# Mutating an antibody Fv against a Clostridium sigma-70 factor

The target, RNA polymerase factor sigma-70 from Clostridium (possibly a single domain): MDFNYVEELVYKCRSGDKLSKEKLAQEFRPLIINISKRTFIDGYEIHDLHNECYKSLFKCLELYNLDKHRFVAYATNAIKNNMNDLIKGTY

The starting antibody Fv: VH: QVQLQQSGAELVRPGTSVKISCKASGYNFTKMVIGWVKQRPGHGLEWIGDIELLKGMINYNEKFKGKATLTADTSSSTAYMQLSSLTSEDSAVYFCATSVKKREYWGQGTTLTVSS VL: DIQMTQSSSSFSVSLGDRTTITCKASEDILDMLAWFQQKPGNAPRLLISGASELLTGVPSRFSGSGSGKDYTLSITSLQTEDVATYYCQQADAISETFGGGTKLEIK

Backbone model:
Amino acid sequence: MDFNYVEELVYKCRSGDKLSKEKLAQEFRPLIINISKRTFIDGYEIHDLHNECYKSLFKCLELYNLDKHRFVAYATNAIKNNMNDLIKGTY
Amino acid sequence: QVQLQQSGAELVRPGTSVKISCKASGYNFTKMVIGWVKQRPGHGLEWIGDIELLKGMINYNEKFKGKATLTADTSSSTAYMQLSSLTSEDSAVYFCATSVKKREYWGQGTTLTVSS
Amino acid sequence: DIQMTQSSSSFSVSLGDRTTITCKASEDILDMLAWFQQKPGNAPRLLISGASELLTGVPSRFSGSGSGKDYTLSITSLQTEDVATYYCQQADAISETFGGGTKLEIK
């Protein structure tokens, strides 16, 4: 994953470019598959876990501060933390 | 019970291709993610890639792009890994694996020997 | 890629002892760490996911701990059936990475 390319995609997504949103999701697909396949939550199947990960990714896209230049780390941590919260049932 | 049954050992020549199968039973195949792992003697474990069966999404380890091709046939509940342009470096035991309901299931392994 | 380092490639332990195996990640992996056991001639067995969550059927003498970059697998009251090679794995990056393995021997 090229961090600068992802920052460019995020910038374009915030400007309304649908193609960049699809490419951003594609850049995160390996991470989402890797995290979700080892996440075990009662009542969740693999596609539910993928959906939770993509929800987290797109929420990050809304909330990200473009001045930070750290979207990959921000989104990766958000996805991981959401999965850990679901596992532990802390909500 | 979930089971993964792999195809038998292969002895092949360099420069050829081979296709290893992994037949799943005991769970809905389309809800599985099938992963593939390489193990050479003395070299530990290497992850090759995953295939998610519901939407057919595939994730490769960059090292294995162009070497491995992952496919599946939902009608036979079978995942496949094809290895191309074989060299002695490809001689290894190959495993398929999946995780279901807080258990991980592995195939028995397929030994590939690439010999000139 | 995230590199996973197991500092000991092998060591000898006595039956009944408490044993620890360490694993260090090159960056914070937020507890997305797995531990595998592998005996000669067998497929690997997943023991622990999420750094500390025992999988079904894994004996309670196994436990995992750690955070950030530093993780530990502990085995209390070592049994003969625990003689194996143990691998850590991070499963939260674009490509999964295994540690080099730690072989436990009795003596």

The site comprised helical residues between Arg29 and Lys37, an adjoining loop bearing Arg38, Phe40 and Glu45, then Ile46 and His47, and a helical stretch from Asn77 to Lys88. Antibody residues are marked HC (heavy chain) or LC (light chain) and numbered sequentially along each chain; unmarked residues belong to the target. Nothing was measured in a lab: all structures and outcomes were computed.

## Design 1

LC Met32→Leu changed a residue lying against Lys80, and LC Ser49→Asp a framework residue grazing Arg38 and Phe40. Computed binding went down sharply. The complex could not be modelled reliably, leaving no contacts to explain why.

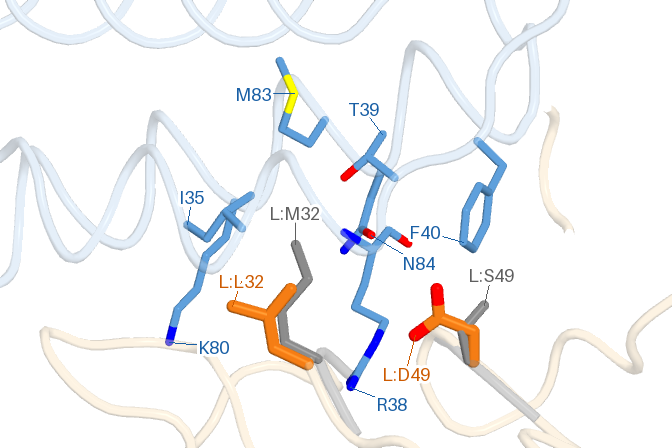
LC Met32→Leu and LC Ser49→Asp overlaid on the earlier pose near Arg38, Phe40 and Lys80, with old side chains gray, new ones orange and target residues blue. Throughout, dashed lines are the polar contacts of just the one model drawn; some don't hold up in repeat predictions, and the text doesn't count them.

## Design 2

LC Leu30→Gly removed a side chain resting on Asn77 and Lys80, and LC Ala93→Ser altered a residue whose backbone hydrogen-bonded to Asn34. HC Asn28→Thr and HC Leu53→Pro involved no lasting contacts. Predicted affinity decreased.

LC Ser93 kept the backbone bond, but LC Gly30 only brushed Lys80 and no longer bonded to Asn84. Uncovering this helix was a plausible cost.

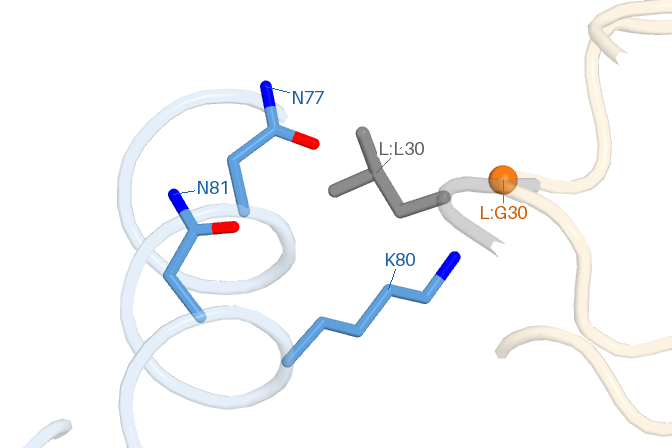
LC Leu30→Gly beside Asn77, Lys80 and Asn81.

## Design 3

HC Glu52→Ser changed a contact with His50, and LC Asp92→Glu lengthened a salt-bridge partner of Lys80. LC Ala91→Leu enlarged a residue skimming Asn34 and Ile35, while HC Gly56→Asp lay off the interface. This was a far poorer predicted binder, with no dependable pose from which to assign blame.

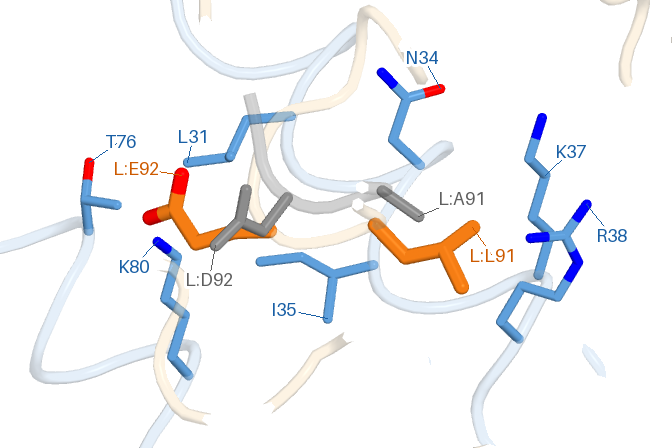
LC Asp92→Glu and LC Ala91→Leu overlaid on the earlier pose near Asn34, Ile35 and Lys80.

## Design 4

LC Leu30→Tyr, LC Met32→Phe and LC Asp92→Ser changed residues that all touched Lys80, and LC Ala91→Phe replaced the light contact with Asn34 and Ile35. Together they were predicted to boost binding greatly, making this the best design so far.

LC Tyr30 hydrogen-bonded to Asn77, LC Phe32 spread over Ile35, Lys80, Met83 and Asn84, and LC Phe91 pressed against Asn34, Ile35 and Arg38. LC Ser92 held Lys80 through hydrogen bonds in place of the salt bridge. The rings probably covered nonpolar surface more fully, including the hydrocarbon stems of Lys80 and Arg38, though no mutation could be credited alone.

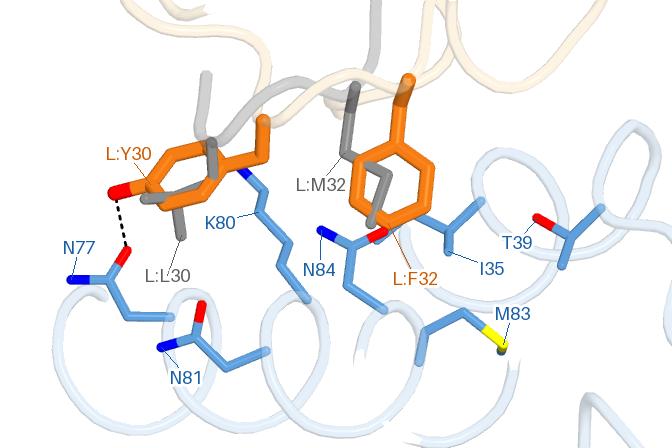
LC Met32→Phe and LC Leu30→Tyr with Ile35, Asn77, Lys80, Met83 and Asn84.

## Design 5

HC Ser99→Phe replaced a residue that touched Phe40 and hydrogen-bonded to the Lys37 backbone. LC Ser92→Pro replaced the serine holding Lys80. Predicted affinity fell steeply from the best design so far.

HC Phe99 lay against Lys37, Arg38 and Thr39 without the hydrogen bond. LC Pro92 let go of Lys80, and LC Tyr30 lost its contacts with Lys80 and Asn84. Both sites may have needed a small polar residue.

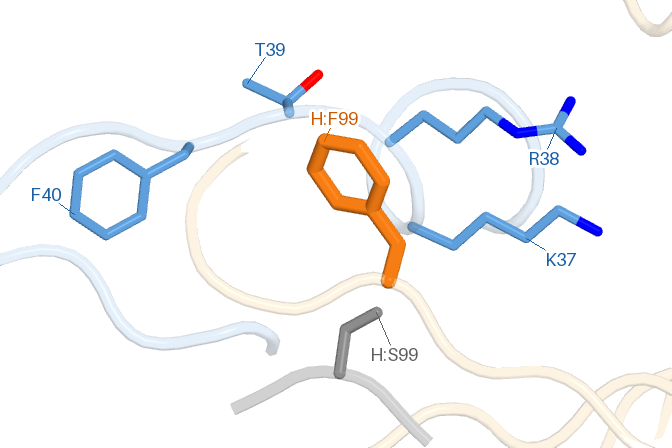
HC Ser99→Phe beside Lys37, Arg38, Thr39 and Phe40.

## Design 6

HC Glu52→Tyr changed a residue now hydrogen-bonded to His47, while LC Glu53→Asn changed one without a regular partner. Computed binding held about level, and design 4 stayed in place.

HC Tyr52 settled against Ile46 and His50, and LC Asn53 grazed Ile87. The new packing may have offset the lost His47 contacts.

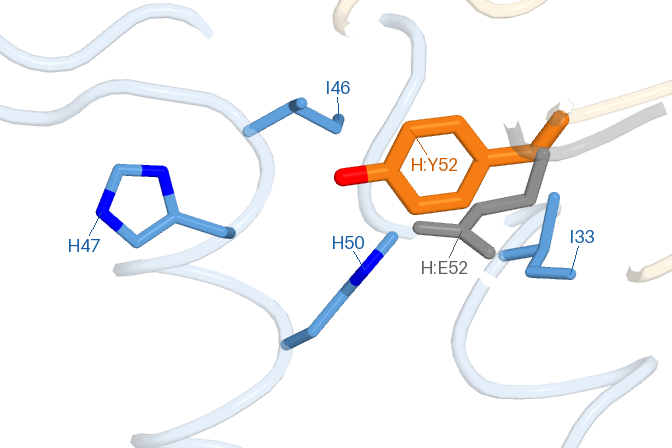
HC Glu52→Tyr among Ile33, Ile46, His47 and His50.

## Design 7

LC Phe91→Tyr added a hydroxyl to the ring on Asn34, Ile35 and Arg38, and HC Thr30→Ser trimmed a residue that brushed His47. Predicted affinity was essentially unchanged, and neither mutation was kept.

LC Tyr91 retained the same partners, suggesting that the ring mattered and the hydroxyl added little. HC Ser30 made no lasting contact.

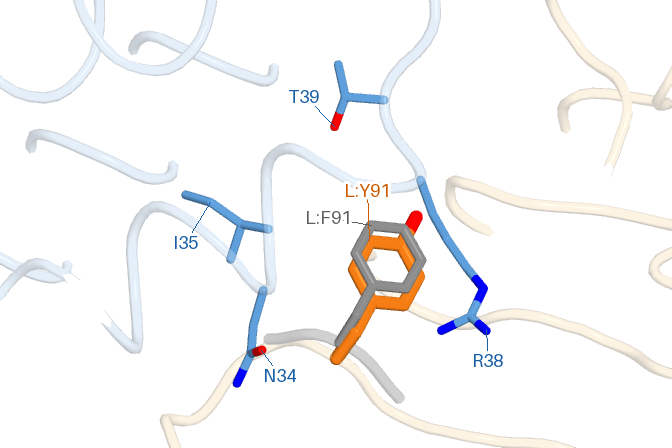
LC Phe91→Tyr with Asn34, Ile35 and Arg38.

## Design 8

LC Phe32→Met removed the ring spanning Ile35 and Met83, and LC Ser92→Ala the hydroxyl at Lys80. HC Lys31→Ser changed a salt-bridge partner of Glu45, and LC Ala93→Ser the residue bonded to Asn34. The set was predicted to diminish binding severely.

LC Met32 reached Ile35 and Lys80 but not Met83 or Asn84, and LC Ala92 made no bonds to Lys80. The Glu45 salt bridge also went, while the Asn34 bond survived. A looser hold around Lys80 likely contributed.

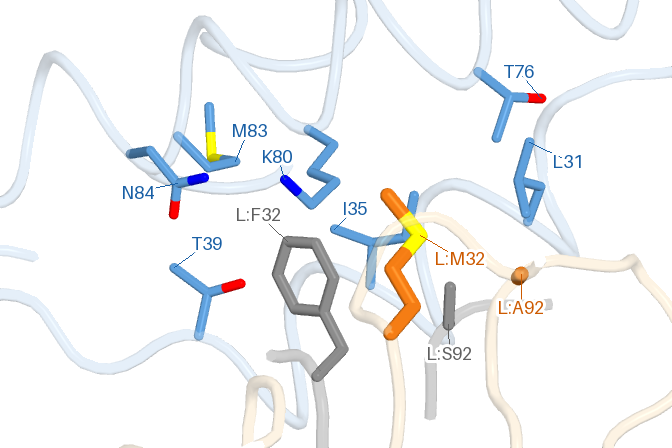
LC Phe32→Met and LC Ser92→Ala near Ile35, Lys80, Met83 and Asn84.

## Design 9

HC Met32→Tyr changed a residue with no stable target contact, and HC Met57→Thr one resting on Arg29. Computed binding went up, so this became the best design so far, with the design 4 mutations retained.

HC Tyr32 hydrogen-bonded to Glu45 and lay against Ile46. HC Thr57 hydrogen-bonded to Arg29 and touched Ile33, while HC Glu52 left His47 for a salt bridge with Arg29. Each new side chain paired a hydroxyl with nonpolar surface, which seemingly suited patches where a charge adjoined an isoleucine.

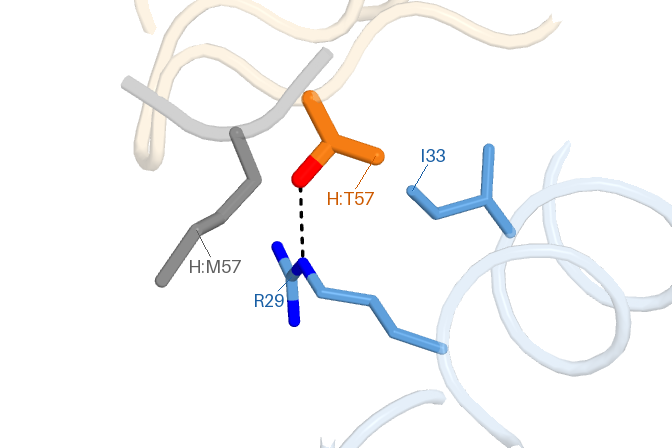
HC Met57→Thr beside Arg29 and Ile33.

## Design 10

HC Glu52→Phe and HC Lys55→Asp changed residues contacting Arg29. LC Tyr30→Gly removed the ring along Asn77, Lys80 and Asn81, and LC Ser95→Thr altered a residue skimming Asn34. The result was a poorer predicted binder than design 9.

HC Asp55 took over the Arg29 salt bridge, HC Phe52 met Ile33 and His50, and LC Thr95 had no regular partner. LC Gly30 kept only its backbone bond to Asn84, so, as in design 2, the missing side chain was a likely cause.

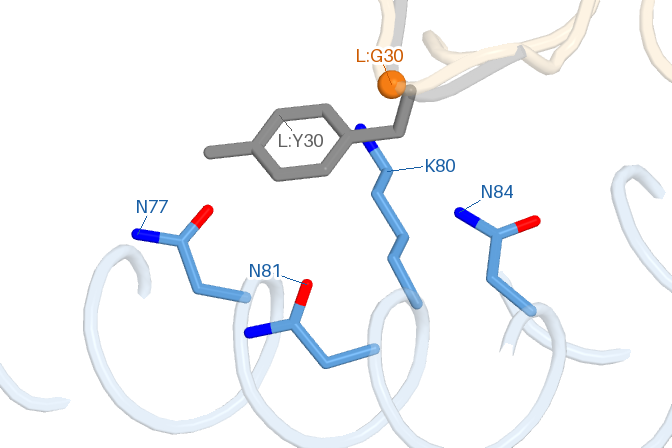
LC Tyr30→Gly with Asn77, Lys80, Asn81 and Asn84.

## Design 11

LC Tyr30→Arg and LC Ser92→Leu replaced the hydrogen-bond partners of Asn77 and Lys80, respectively. Computed binding dropped a long way.

LC Arg30 bonded to Asn81 instead of Asn77, LC Leu92 merely leaned on Lys80, and LC Glu96 lost its salt bridge with Arg38. Adding positive charge beside Lys80 while removing its polar partner was probably unfavorable.

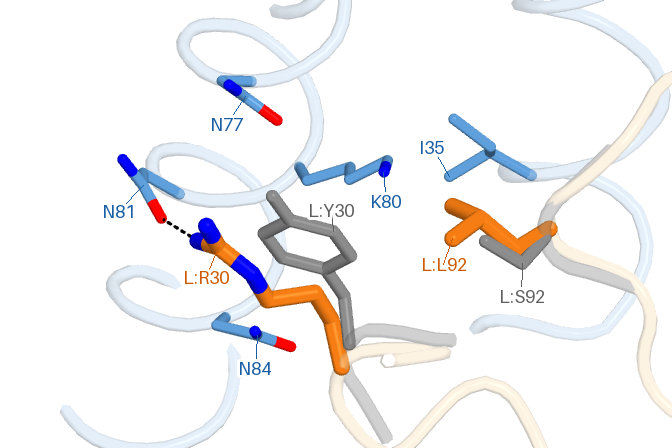
LC Tyr30→Arg and LC Ser92→Leu near Asn77, Lys80 and Asn81.

## Design 12

LC Phe32→Ile and LC Phe91→Asp removed the rings on Ile35. LC Ser49→Asp changed a residue now touching Phe40 and bonded to the Arg38 backbone, and LC Glu96→Asp shortened the partner of Lys37 and Arg38. Predicted affinity decreased drastically.

No trustworthy pose emerged. Losing the aromatic cover was one possible reason, and adding acids near this basic surface did not make up the deficit.

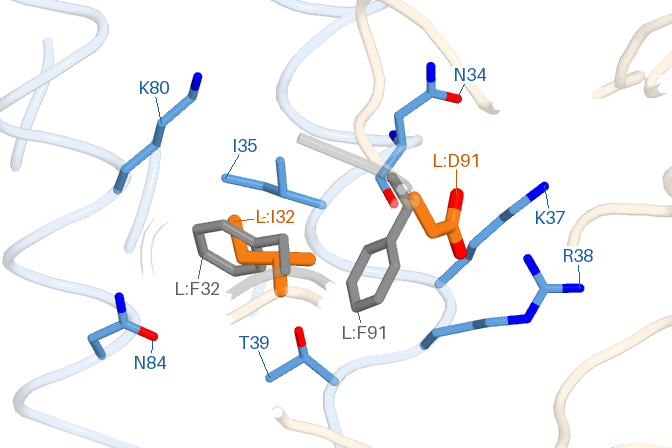
LC Phe32→Ile and LC Phe91→Asp overlaid on the earlier pose near Ile35, Arg38 and Lys80.

## Design 13

HC Glu52→Ser removed the acid paired with Arg29, and LC Ser49→Lys lengthened the residue beside Arg38 and Phe40. The pair was predicted to diminish binding greatly.

The placement of the Fv became uncertain. Since both charges tried at LC 49 appeared only in designs without a reliable pose, space there may have been tight, but the same pattern held for HC Ser52.

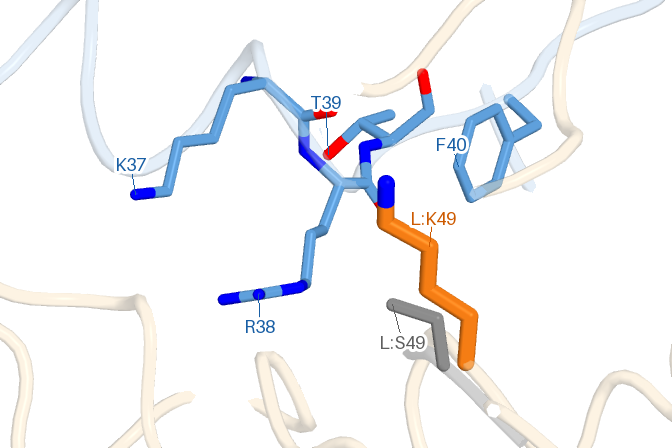
LC Ser49→Lys overlaid on the earlier pose near Arg38 and Phe40.

## Design 14

LC Gln89→Lys and LC Phe91→Ser changed residues that hydrogen-bonded to and packed against Arg38, respectively. HC Lys102→Arg altered a Phe40 contact, and LC Ser95→Lys a faint one with Asn34. This design was a much poorer predicted binder.

Without a credible pose, repulsion from Lys37 and Arg38 and loss of the ring remained only conjectures.

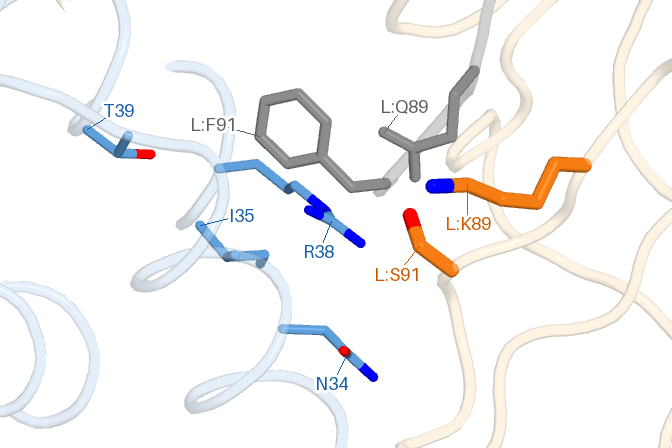
LC Phe91→Ser and LC Gln89→Lys near Asn34, Ile35 and Arg38.

## Design 15

HC Glu52→Asp shortened the acid reaching Arg29, and LC Phe32→Leu shrank the residue covering Ile35, Lys80, Met83 and Asn84. Computed binding went down markedly.

HC Asp52 touched Ile33 but formed no salt bridge, and HC Thr57 also lost its bond to Arg29. LC Leu32, like methionine earlier, missed Met83 and Asn84. Preserving charge or hydrophobicity apparently did not replace reach.

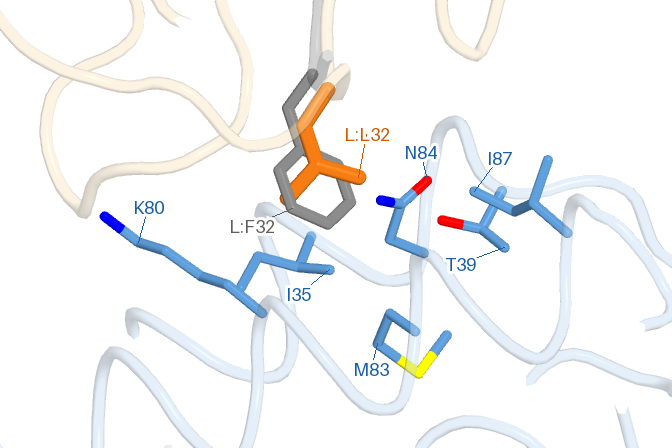
LC Phe32→Leu with Ile35, Lys80, Met83 and Asn84.

## Design 16

HC Lys31→Ile changed a residue now only grazing Ile46, and LC Tyr30→Glu replaced the ring along Asn77, Lys80 and Asn81. Predicted affinity declined.

HC Ile31 packed against Ile46 and LC Glu30 formed a salt bridge with Lys80, but the tyrosine's Asn77 and Asn81 contacts vanished, and LC Phe32 slipped off Met83. The charge pair was probably worth less than the ring's broad contact.

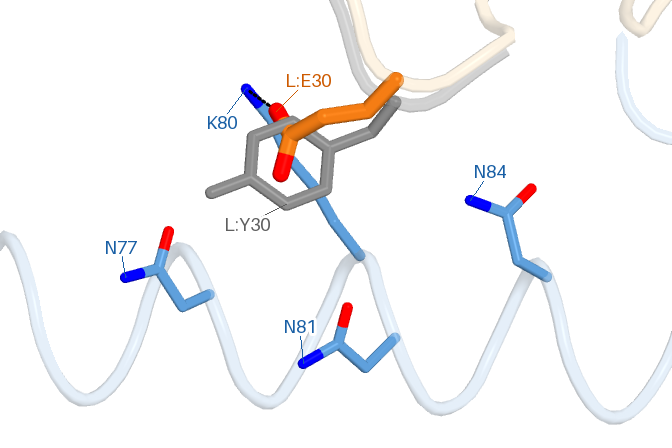
LC Tyr30→Glu beside Asn77, Lys80, Asn81 and Asn84.

## What the predictions favored

Design 9 was the best overall, with a confidently modelled interface and far stronger predicted binding than the start. It carried HC Met32→Tyr, HC Met57→Thr, LC Leu30→Tyr, LC Met32→Phe, LC Ala91→Phe and LC Asp92→Ser.

Its sequence: VH: QVQLQQSGAELVRPGTSVKISCKASGYNFTKYVIGWVKQRPGHGLEWIGDIELLKGTINYNEKFKGKATLTADTSSSTAYMQLSSLTSEDSAVYFCATSVKKREYWGQGTTLTVSS VL: DIQMTQSSSSFSVSLGDRTTITCKASEDIYDFLAWFQQKPGNAPRLLISGASELLTGVPSRFSGSGSGKDYTLSITSLQTEDVATYYCQQFSAISETFGGGTKLEIK

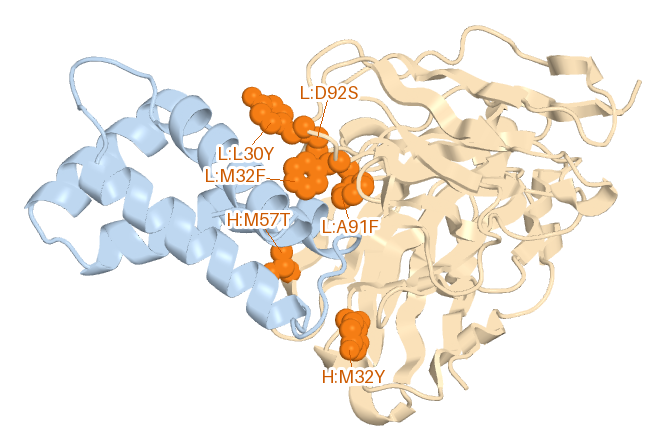
The whole final complex, with the target pale blue, the binder pale orange and side chains that differ from the start as orange spheres.

Because mutations always came in groups, the preference at each position was an inference. The predictions favored aromatic cover from Ile35 to the Lys80 helix: tyrosine at LC 30, phenylalanine at LC 32, and either ring at LC 91. They also favored small hydrogen-bonding serines at LC 92, LC 49 and HC 99.

On the heavy chain, HC Tyr32 suited Glu45 and Ile46, while HC Thr57 and HC Glu52 suited Arg29 and Ile33, although tyrosine at HC 52 was tolerated in an earlier background. Lys37 and Arg38 were held by HC Asp50, HC Glu104, LC Glu96 and LC Gln89, and Asn34 by the backbone of LC 93 and LC 94.

The predictions argued against shrinking the rings, enlarging those serines or stripping their hydroxyls, shortening HC Glu52, and placing positive charge beside Arg38 or Lys80. Even on this basic surface, they did not favor giving up aromatic packing for an extra salt bridge.